Minibinder design against bacterial endoribonuclease YbeY

Target, YbeY: MKAHIVDYVDFLSKQKQRKLINRIKLILKYLRLSSNKDLCITFIDDKGMRKLNSTYRGIKRTTDVLSFPQDGPDTQSLGDIIISIDTAKRHARFYKISLQREIMKLIIHGILHILGYDHKKKNDASKMKKKEKELVHLINLN

Starting binder, 90 residues: MTPEERAKSDVQRVFRELIRMVLAGEIDSVKPSGDDQLRVRKKGMSAEELARMIREIAPDQEVEPDPDGSVVIRFESKNVPSFIKQMERP

Modelled complex:
Amino acid sequence: MKAHIVDYVDFLSKQKQRKLINRIKLILKYLRLSSNKDLCITFIDDKGMRKLNSTYRGIKRTTDVLSFPQDGPDTQSLGDIIISIDTAKRHARFYKISLQREIMKLIIHGILHILGYDHKKKNDASKMKKKEKELVHLINLN
Amino acid sequence: MTPEERAKSDVQRVFRELIRMVLAGEIDSVKPSGDDQLRVRKKGMSAEELARMIREIAPDQEVEPDPDGSVVIRFESKNVPSFIKQMERP
Repeated sequence: MKAHIVDYVDFLSKQKQRKLINRIKLILKYLRLSSNKDLCITFIDDKGMRKLNSTYRGIKRTTDVLSFPQDGPDTQSLGDIIISIDTAKRHARFYKISLQREIMKLIIHGILHILGYDHKKKNDASKMKKKEKELVHLINLN
Repeated sequence: MTPEERAKSDVQRVFRELIRMVLAGEIDSVKPSGDDQLRVRKKGMSAEELARMIREIAPDQEVEPDPDGSVVIRFESKNVPSFIKQMERP
């Protein structure tokens, strides 16, 4: 299982990107995703996130994370997770947590969404929250 | 894999590549067009040049330049907008 980071906002040094990739690989291994499929994490700003939403939805808005799953047995990609660093900063301040913790929570959420954990229904949301807690504990975000 | 499952896989793969191209500034936009197409635009690029570029990431899809300067990618499914909508965070 491979993970790649594309950082359009110069958010992380290459060393920090490698450390983040190693944490993501631990998550993917724990979830038993032992394939040659790639996962791509992209960091953008609010301008980029609004452009993305405008491009495919015709709606100008920002959000903290979008995920684009890839289904099918013959794909070489698990999917893409796109994070607005600007929005993540605002949320980290609001929730009184570190930005690094917020970013990791968003990545975990994106991974679980790609895997089909549907948080739109109450029972599915409970399963997703339980799995999120397991993954946060696994990587010791404190 | 059923034809609809293959079509969904193709739409998702191509759409993700187009999104990466938007973020990289290589194209300006990608939008659903009707129920079986994606439409791509890039200011300052001819539709023929844009079509050649899109064919590299969508080699199995019908790719046609339009007179308005855009390029259309056609898929074998009428559910293209549905496959795209599931990516929105609630």

The binder's first helix lay across the target's Leu52, Tyr56 and Phe68, with polar contacts to the Gln70–Asp71 loop and Asp80. The binder's C-terminal tail reached the target's Arg57 and His119. All structures and effects on binding here came from prediction, and none was measured.

1. The variant with leucine in place of Gln12 and arginine in place of Glu88 was predicted to bind worse than the starting design. Gln12, in the first helix, had hydrogen-bonded to the target's Asp71 backbone, which a leucine side chain cannot do. Glu88, in the tail, had paired with the target's Arg57, which arginine might repel. No reliable pose emerged to test either explanation.

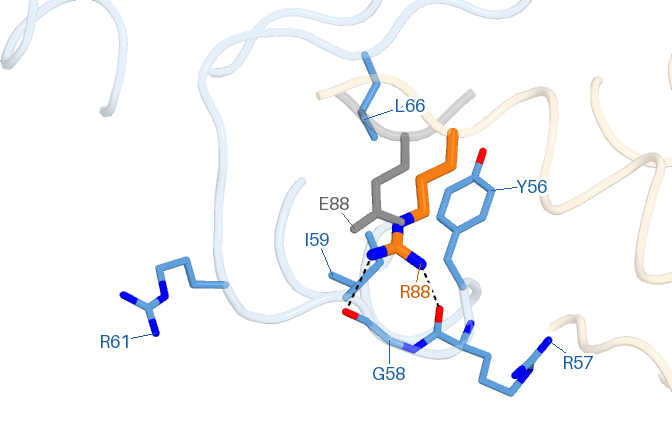
Arginine in place of Glu88 near the target's Tyr56, Arg57 and Arg61, with the old side chain gray, the new one orange and target residues blue. Throughout, dashed lines are the polar contacts of just the one model drawn; the text follows the consensus of the predictions, so the two can differ.

2. With tryptophan in place of Phe15 and alanine in place of Arg89, the modelled grip was looser than before. Phe15 had rested against the target's Tyr56 and Phe68, while Arg89 only grazed Val65 and Leu66. The larger ring may have fitted poorly, but the binder's placement was too uncertain to tell.

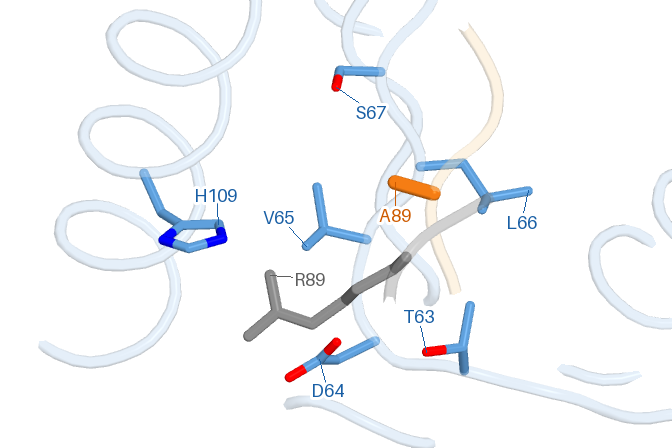
Alanine in place of Arg89, laid onto the earlier pose, near the target's Val65, Leu66 and Ser67.

3. Isoleucine in place of Glu88, with glutamate in place of Pro90, was predicted to help binding greatly. Ile88 traded a salt bridge for contact with the target's Tyr56, Arg57 and Phe68, a largely aromatic surface suited to a nonpolar side chain. Pro90 had leaned on the target's His119. Glu90 took over the Arg57 salt bridge and hydrogen-bonded to Thr63, despite the like charge of nearby Asp64, while its backbone bonded to His109, His113 and His119. The binder's Arg89 also gained a backbone-to-backbone bond with the target's Ser67. Together the changes seemed to anchor the tail, and this became the running best.

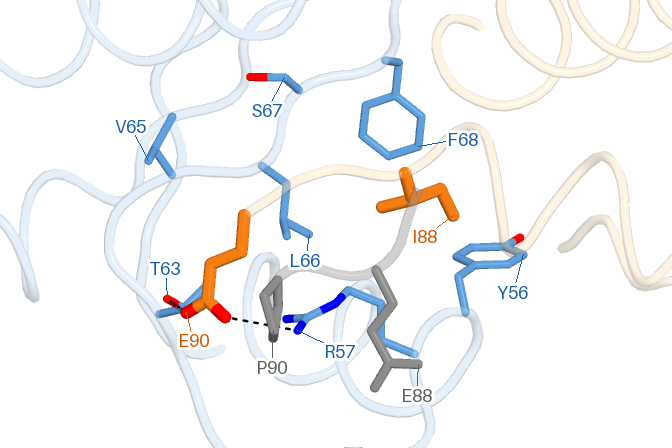
Isoleucine in place of Glu88 and glutamate in place of Pro90, with the old binder laid onto the new pose, near the target's Tyr56, Arg57, Thr63 and Phe68.

4. The variant with phenylalanine in place of Arg89 and glutamine in place of Glu90 was expected to bind more weakly than the running best. Phe89 kept arginine's contacts with the target's Ser67, Pro69 and His113. Gln90 hydrogen-bonded to the target's Arg57 and Thr63 but lost the salt bridge and the His119 bond, suggesting that the negative charge mattered.

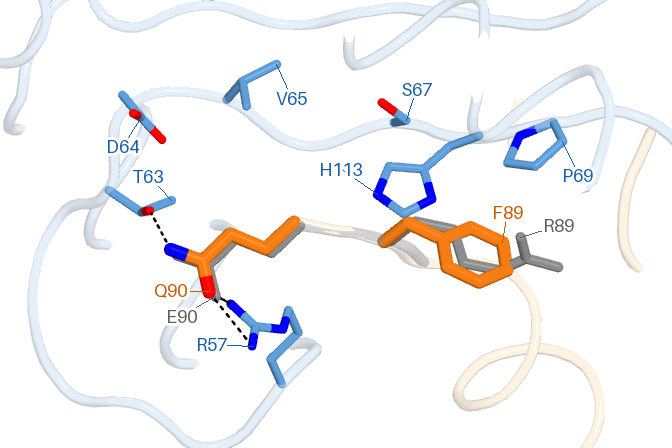
Phenylalanine in place of Arg89 and glutamine in place of Glu90, near the target's Arg57, Thr63, Pro69 and His113.

5. With threonine in place of Ser9 and leucine in place of Arg13, the binder appeared in the prediction to underperform the running best. Both original helix residues had made backbone hydrogen bonds with the target's Gln70. Thr9 only brushed the loop, Leu13 touched Gln70 without bonding, and the binder's Gln12 lost its bond to the target's Asp71. This polar loop seemed to favor hydrogen bonds over simple contact.

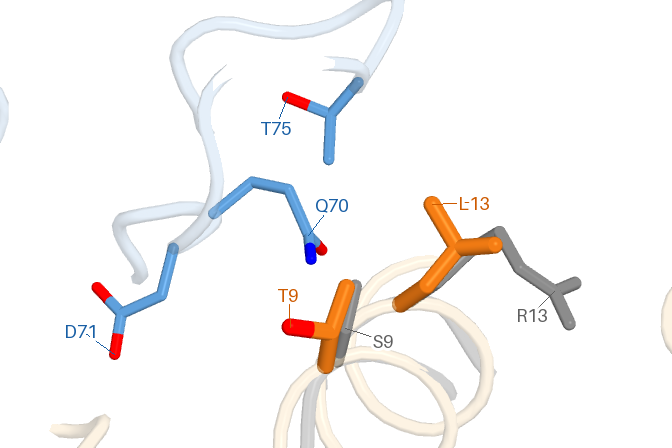
Threonine in place of Ser9 and leucine in place of Arg13, near the target's Gln70 and Asp71.

6. The variant with leucine in place of Ala58 and lysine in place of Arg89 was predicted to bind better. Loop position 58 had no lasting contact with the target before or after. Lys89 kept arginine's contacts with the target's Ser67, Pro69 and His113, and sat near the like-charged Lys120. The contacts did not explain the gain. Both changes entered the running best.

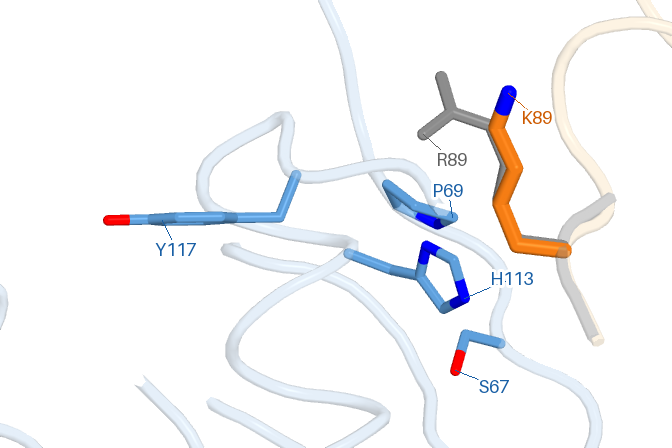
Lysine in place of Arg89, near the target's Ser67, Pro69 and His113.

7. With alanine in place of Leu23 and glutamate in place of Asp28, the computed grip was far looser than before. Leu23, in the first helix, had reached the target's Tyr8, Ile44 and Ile82, whereas alanine touched Ile44 and Leu52. Glu28, in the first strand, kept the backbone bond to the target's Lys51. An underfilled hydrophobic patch was the likelier cause.

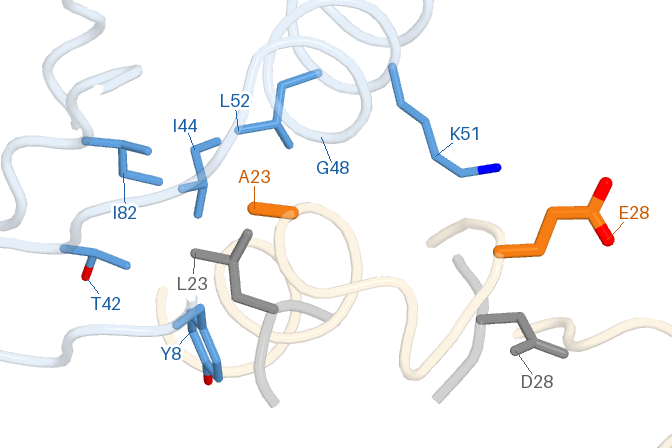
Alanine in place of Leu23 and glutamate in place of Asp28, near the target's Tyr8, Ile44, Lys51 and Ile82.

8. Isoleucine in place of Leu23, with arginine in place of Lys89, was predicted to hinder binding severely. Ile23 met the target's Leu52 instead of Ile44, and Arg89 lost contact with Pro69. The binder's Val30 also lost its backbone bond to the target's Tyr56. Since isoleucine matches leucine in size, shape may have mattered at position 23, although the tail change could have contributed.

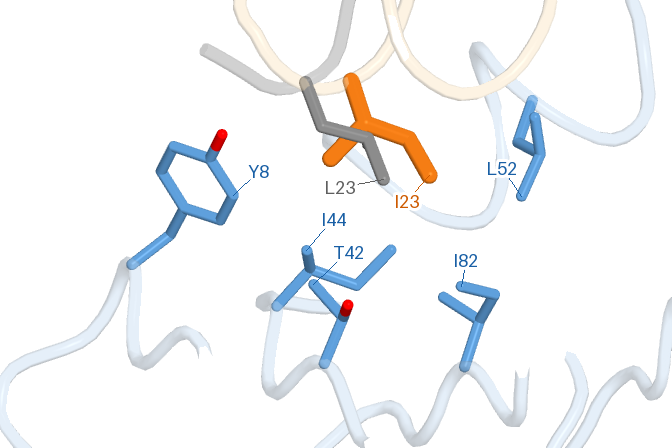
Isoleucine in place of Leu23, near the target's Tyr8, Ile44, Leu52 and Ile82.

9. The variant with glutamate in place of Ile88 and arginine in place of Lys89 was expected to bind far more weakly. Glu88 touched the target's Arg57 but gave up Tyr56 and Phe68. Arg89 formed a salt bridge with the target's Asp64, losing the Ser67 backbone bond, and the pose shifted. Arginine had kept that bond alongside Ile88, so the missing nonpolar anchor probably unsettled the tail.

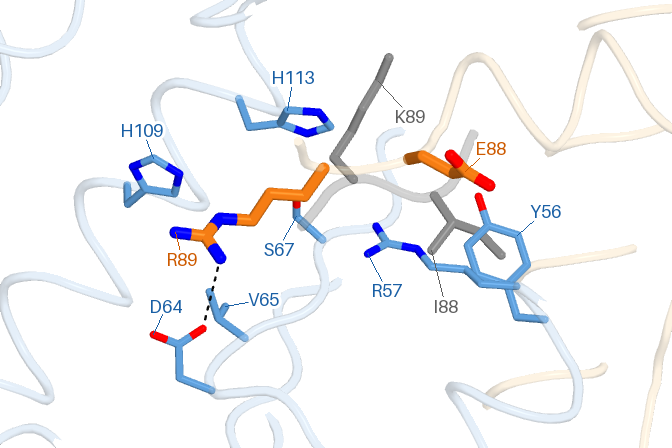
Glutamate in place of Ile88 and arginine in place of Lys89, near the target's Tyr56, Arg57, Asp64 and Ser67.

10. With phenylalanine in place of Val22 and lysine in place of Glu26, the binder was predicted to outbind the running best. Val22 had made no consistent contact, but the larger ring reached from the first helix to the target's Lys51 and Leu52, plausibly covering nonpolar surface. Loop position 26 stayed off the interface. The binder's Gln12 also gained hydrogen bonds to the target's Gln70 and Asp71. Both changes were carried forward.

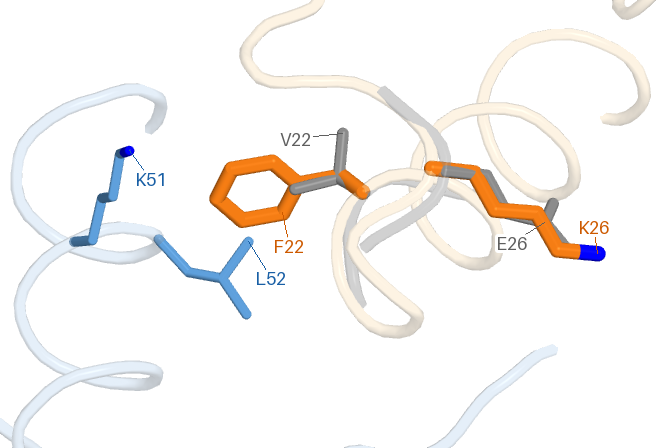
Phenylalanine in place of Val22 and lysine in place of Glu26, with the target's Lys51 and Leu52.

11. The variant with methionine in place of both Phe15 and Lys89 was predicted to bind far worse. Met15 kept the target's Tyr56 but lost Phe68, while Met89 kept Ser67 and His113 but lost Pro69. A flexible chain may have been a poor substitute for a ring against the target's aromatic pair, though either change could have been responsible.

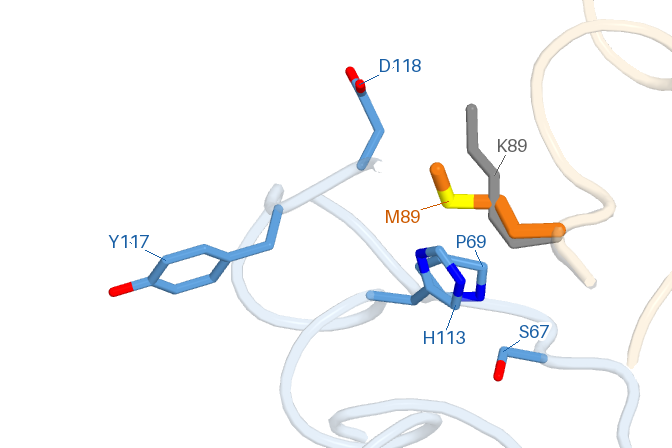
Methionine in place of Lys89, near the target's Ser67, Pro69 and His113.

12. With alanine in place of Ile88 and arginine in place of Lys89, the modelled grip was much looser than before. Ala88 still touched the target's Arg57 and Phe68 but not Tyr56. Arg89 kept lysine's main contacts and added a bond to the target's His113 backbone. That pointed to the lost bulk at position 88, although no variant tested arginine alone.

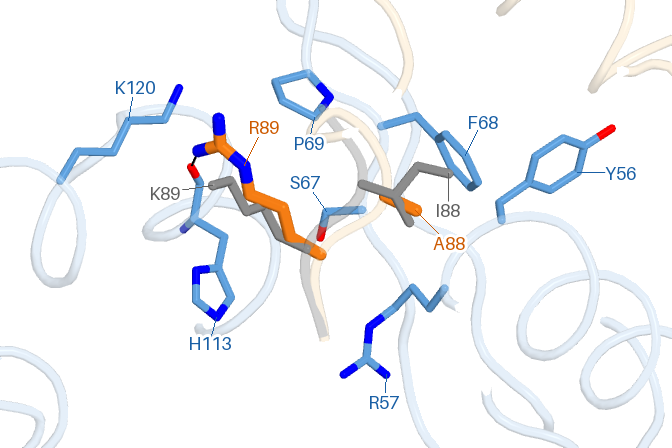
Alanine in place of Ile88 and arginine in place of Lys89, near the target's Tyr56, Phe68 and His113.

13. Threonine in place of Arg16, with tryptophan in place of Val30, was predicted to hinder binding greatly. From the first helix, Arg16 had touched the target's Phe68 and Gly79, hydrogen-bonded to Gln70 and Ser77, and paired with Asp80. Short, neutral threonine kept only the Gln70 bond. Trp30, in the first strand, lay against the target's Leu52, Thr55 and Tyr56 but lost the backbone bond to Tyr56. Its added surface apparently could not offset these losses.

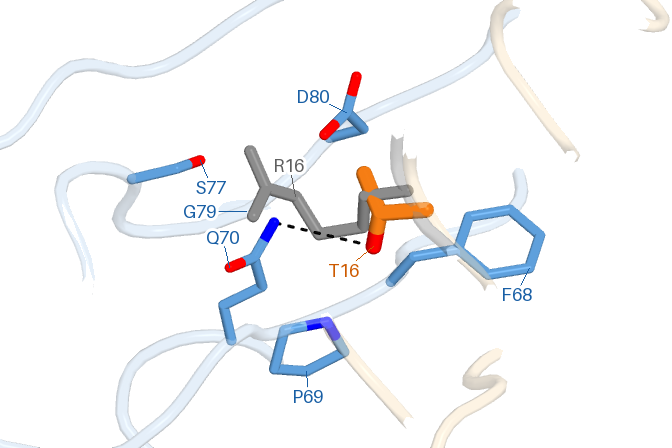
Threonine in place of Arg16, near the target's Phe68, Gln70, Ser77 and Asp80.

14. The variant with tyrosine in place of Arg13 and methionine in place of Pro81 was expected to bind more weakly. Tyr13 retained the backbone bond to the target's Gln70, and position 81, in the third helix, stayed clear of the target. The contacts offered no explanation.

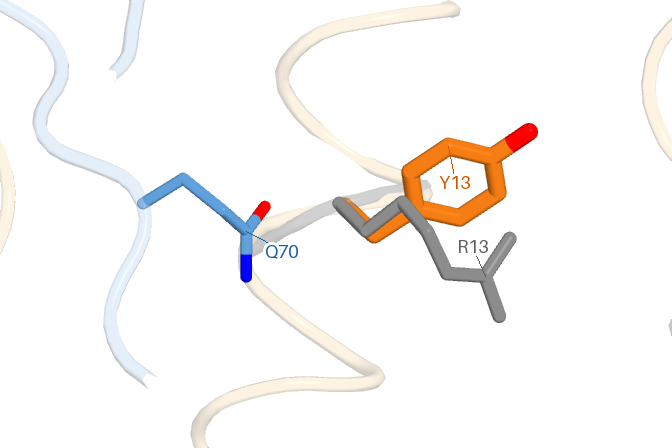
Tyrosine in place of Arg13, beside the target's Gln70.

15. With tryptophan in place of Met1 and glutamate in place of Arg13, the binder was predicted to fall far short of the running best. Trp1 extended the N-terminal contact from the target's Pro73 to Asp71 and Gly72, and Glu13 kept the backbone bond to Gln70. However, the binder's Gln12 lost bonds to the target's Gln70 and the Asp71 backbone. The bulky ring may have disturbed this loop, or glutamate may have been unwelcome near an acidic surface.

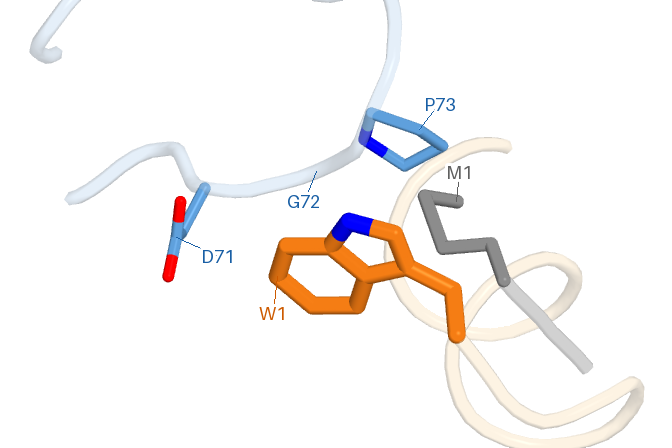
Tryptophan in place of Met1, beside the target's Asp71, Gly72 and Pro73.

16. The variant with valine in place of Ala24 and aspartate in place of Glu90 was predicted to bind far worse. Val24, in the first helix, made fuller contact with the target's Tyr8. Asp90 kept the salt bridge to the target's Arg57 and the His109 bond, but lost Thr63, Leu66, His113 and His119. With the charge unchanged, the shorter side chain was the likely problem.

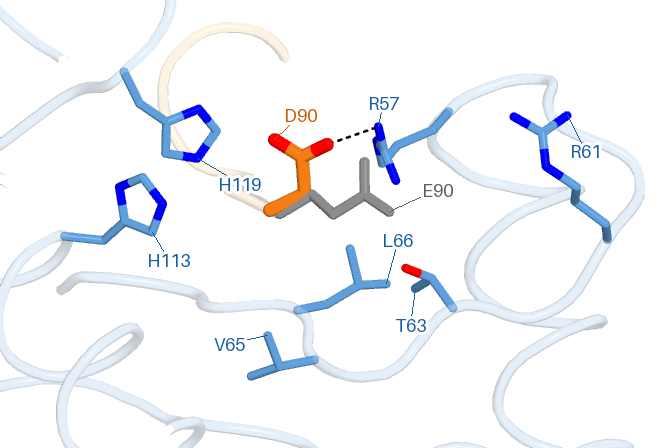
Aspartate in place of Glu90, near the target's Arg57, Thr63, His113 and His119.

The best design overall was variant 10, carrying Phe22, Lys26, Leu58, Ile88, Lys89 and Glu90. It was predicted to bind far better than the start, with a confidently modelled interface.

Final binder: MTPEERAKSDVQRVFRELIRMFLAGKIDSVKPSGDDQLRVRKKGMSAEELARMIREILPDQEVEPDPDGSVVIRFESKNVPSFIKQMIKE

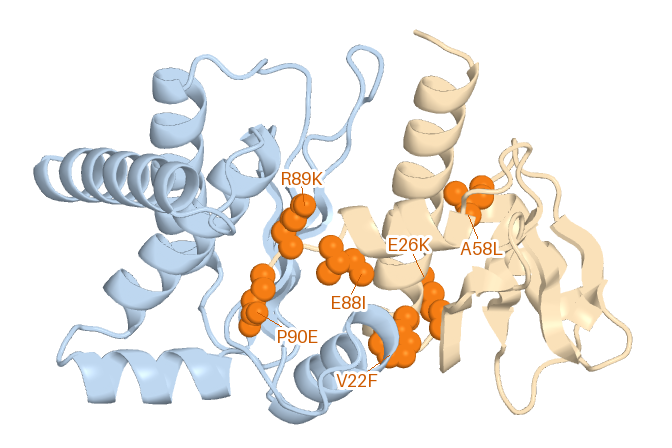
The final complex, with the target pale blue, the binder pale orange and side chains that differ from the start as orange spheres.

Changes always came in pairs, so single-position preferences remained inferences. In the binder's tail, the predictions favored a sizeable nonpolar residue at 88 against the target's Tyr56 and Phe68, a backbone bond from Lys89 to the target's Ser67, and glutamate's charge and reach at 90 for the target's Arg57 and Thr63.

In the first helix, they favored phenylalanine at 15 and 22 and leucine at 23 over the target's nonpolar surface. They also favored long, positive Arg16 pairing with the target's Asp80, Ser9 and Gln12 hydrogen-bonding to its Gln70–Asp71 loop, and keeping Arg13. They argued against shrinking positions 16, 23, 88 or 90, putting a charge at 88, neutralizing 90, or trading hydrogen bonds for extra bulk.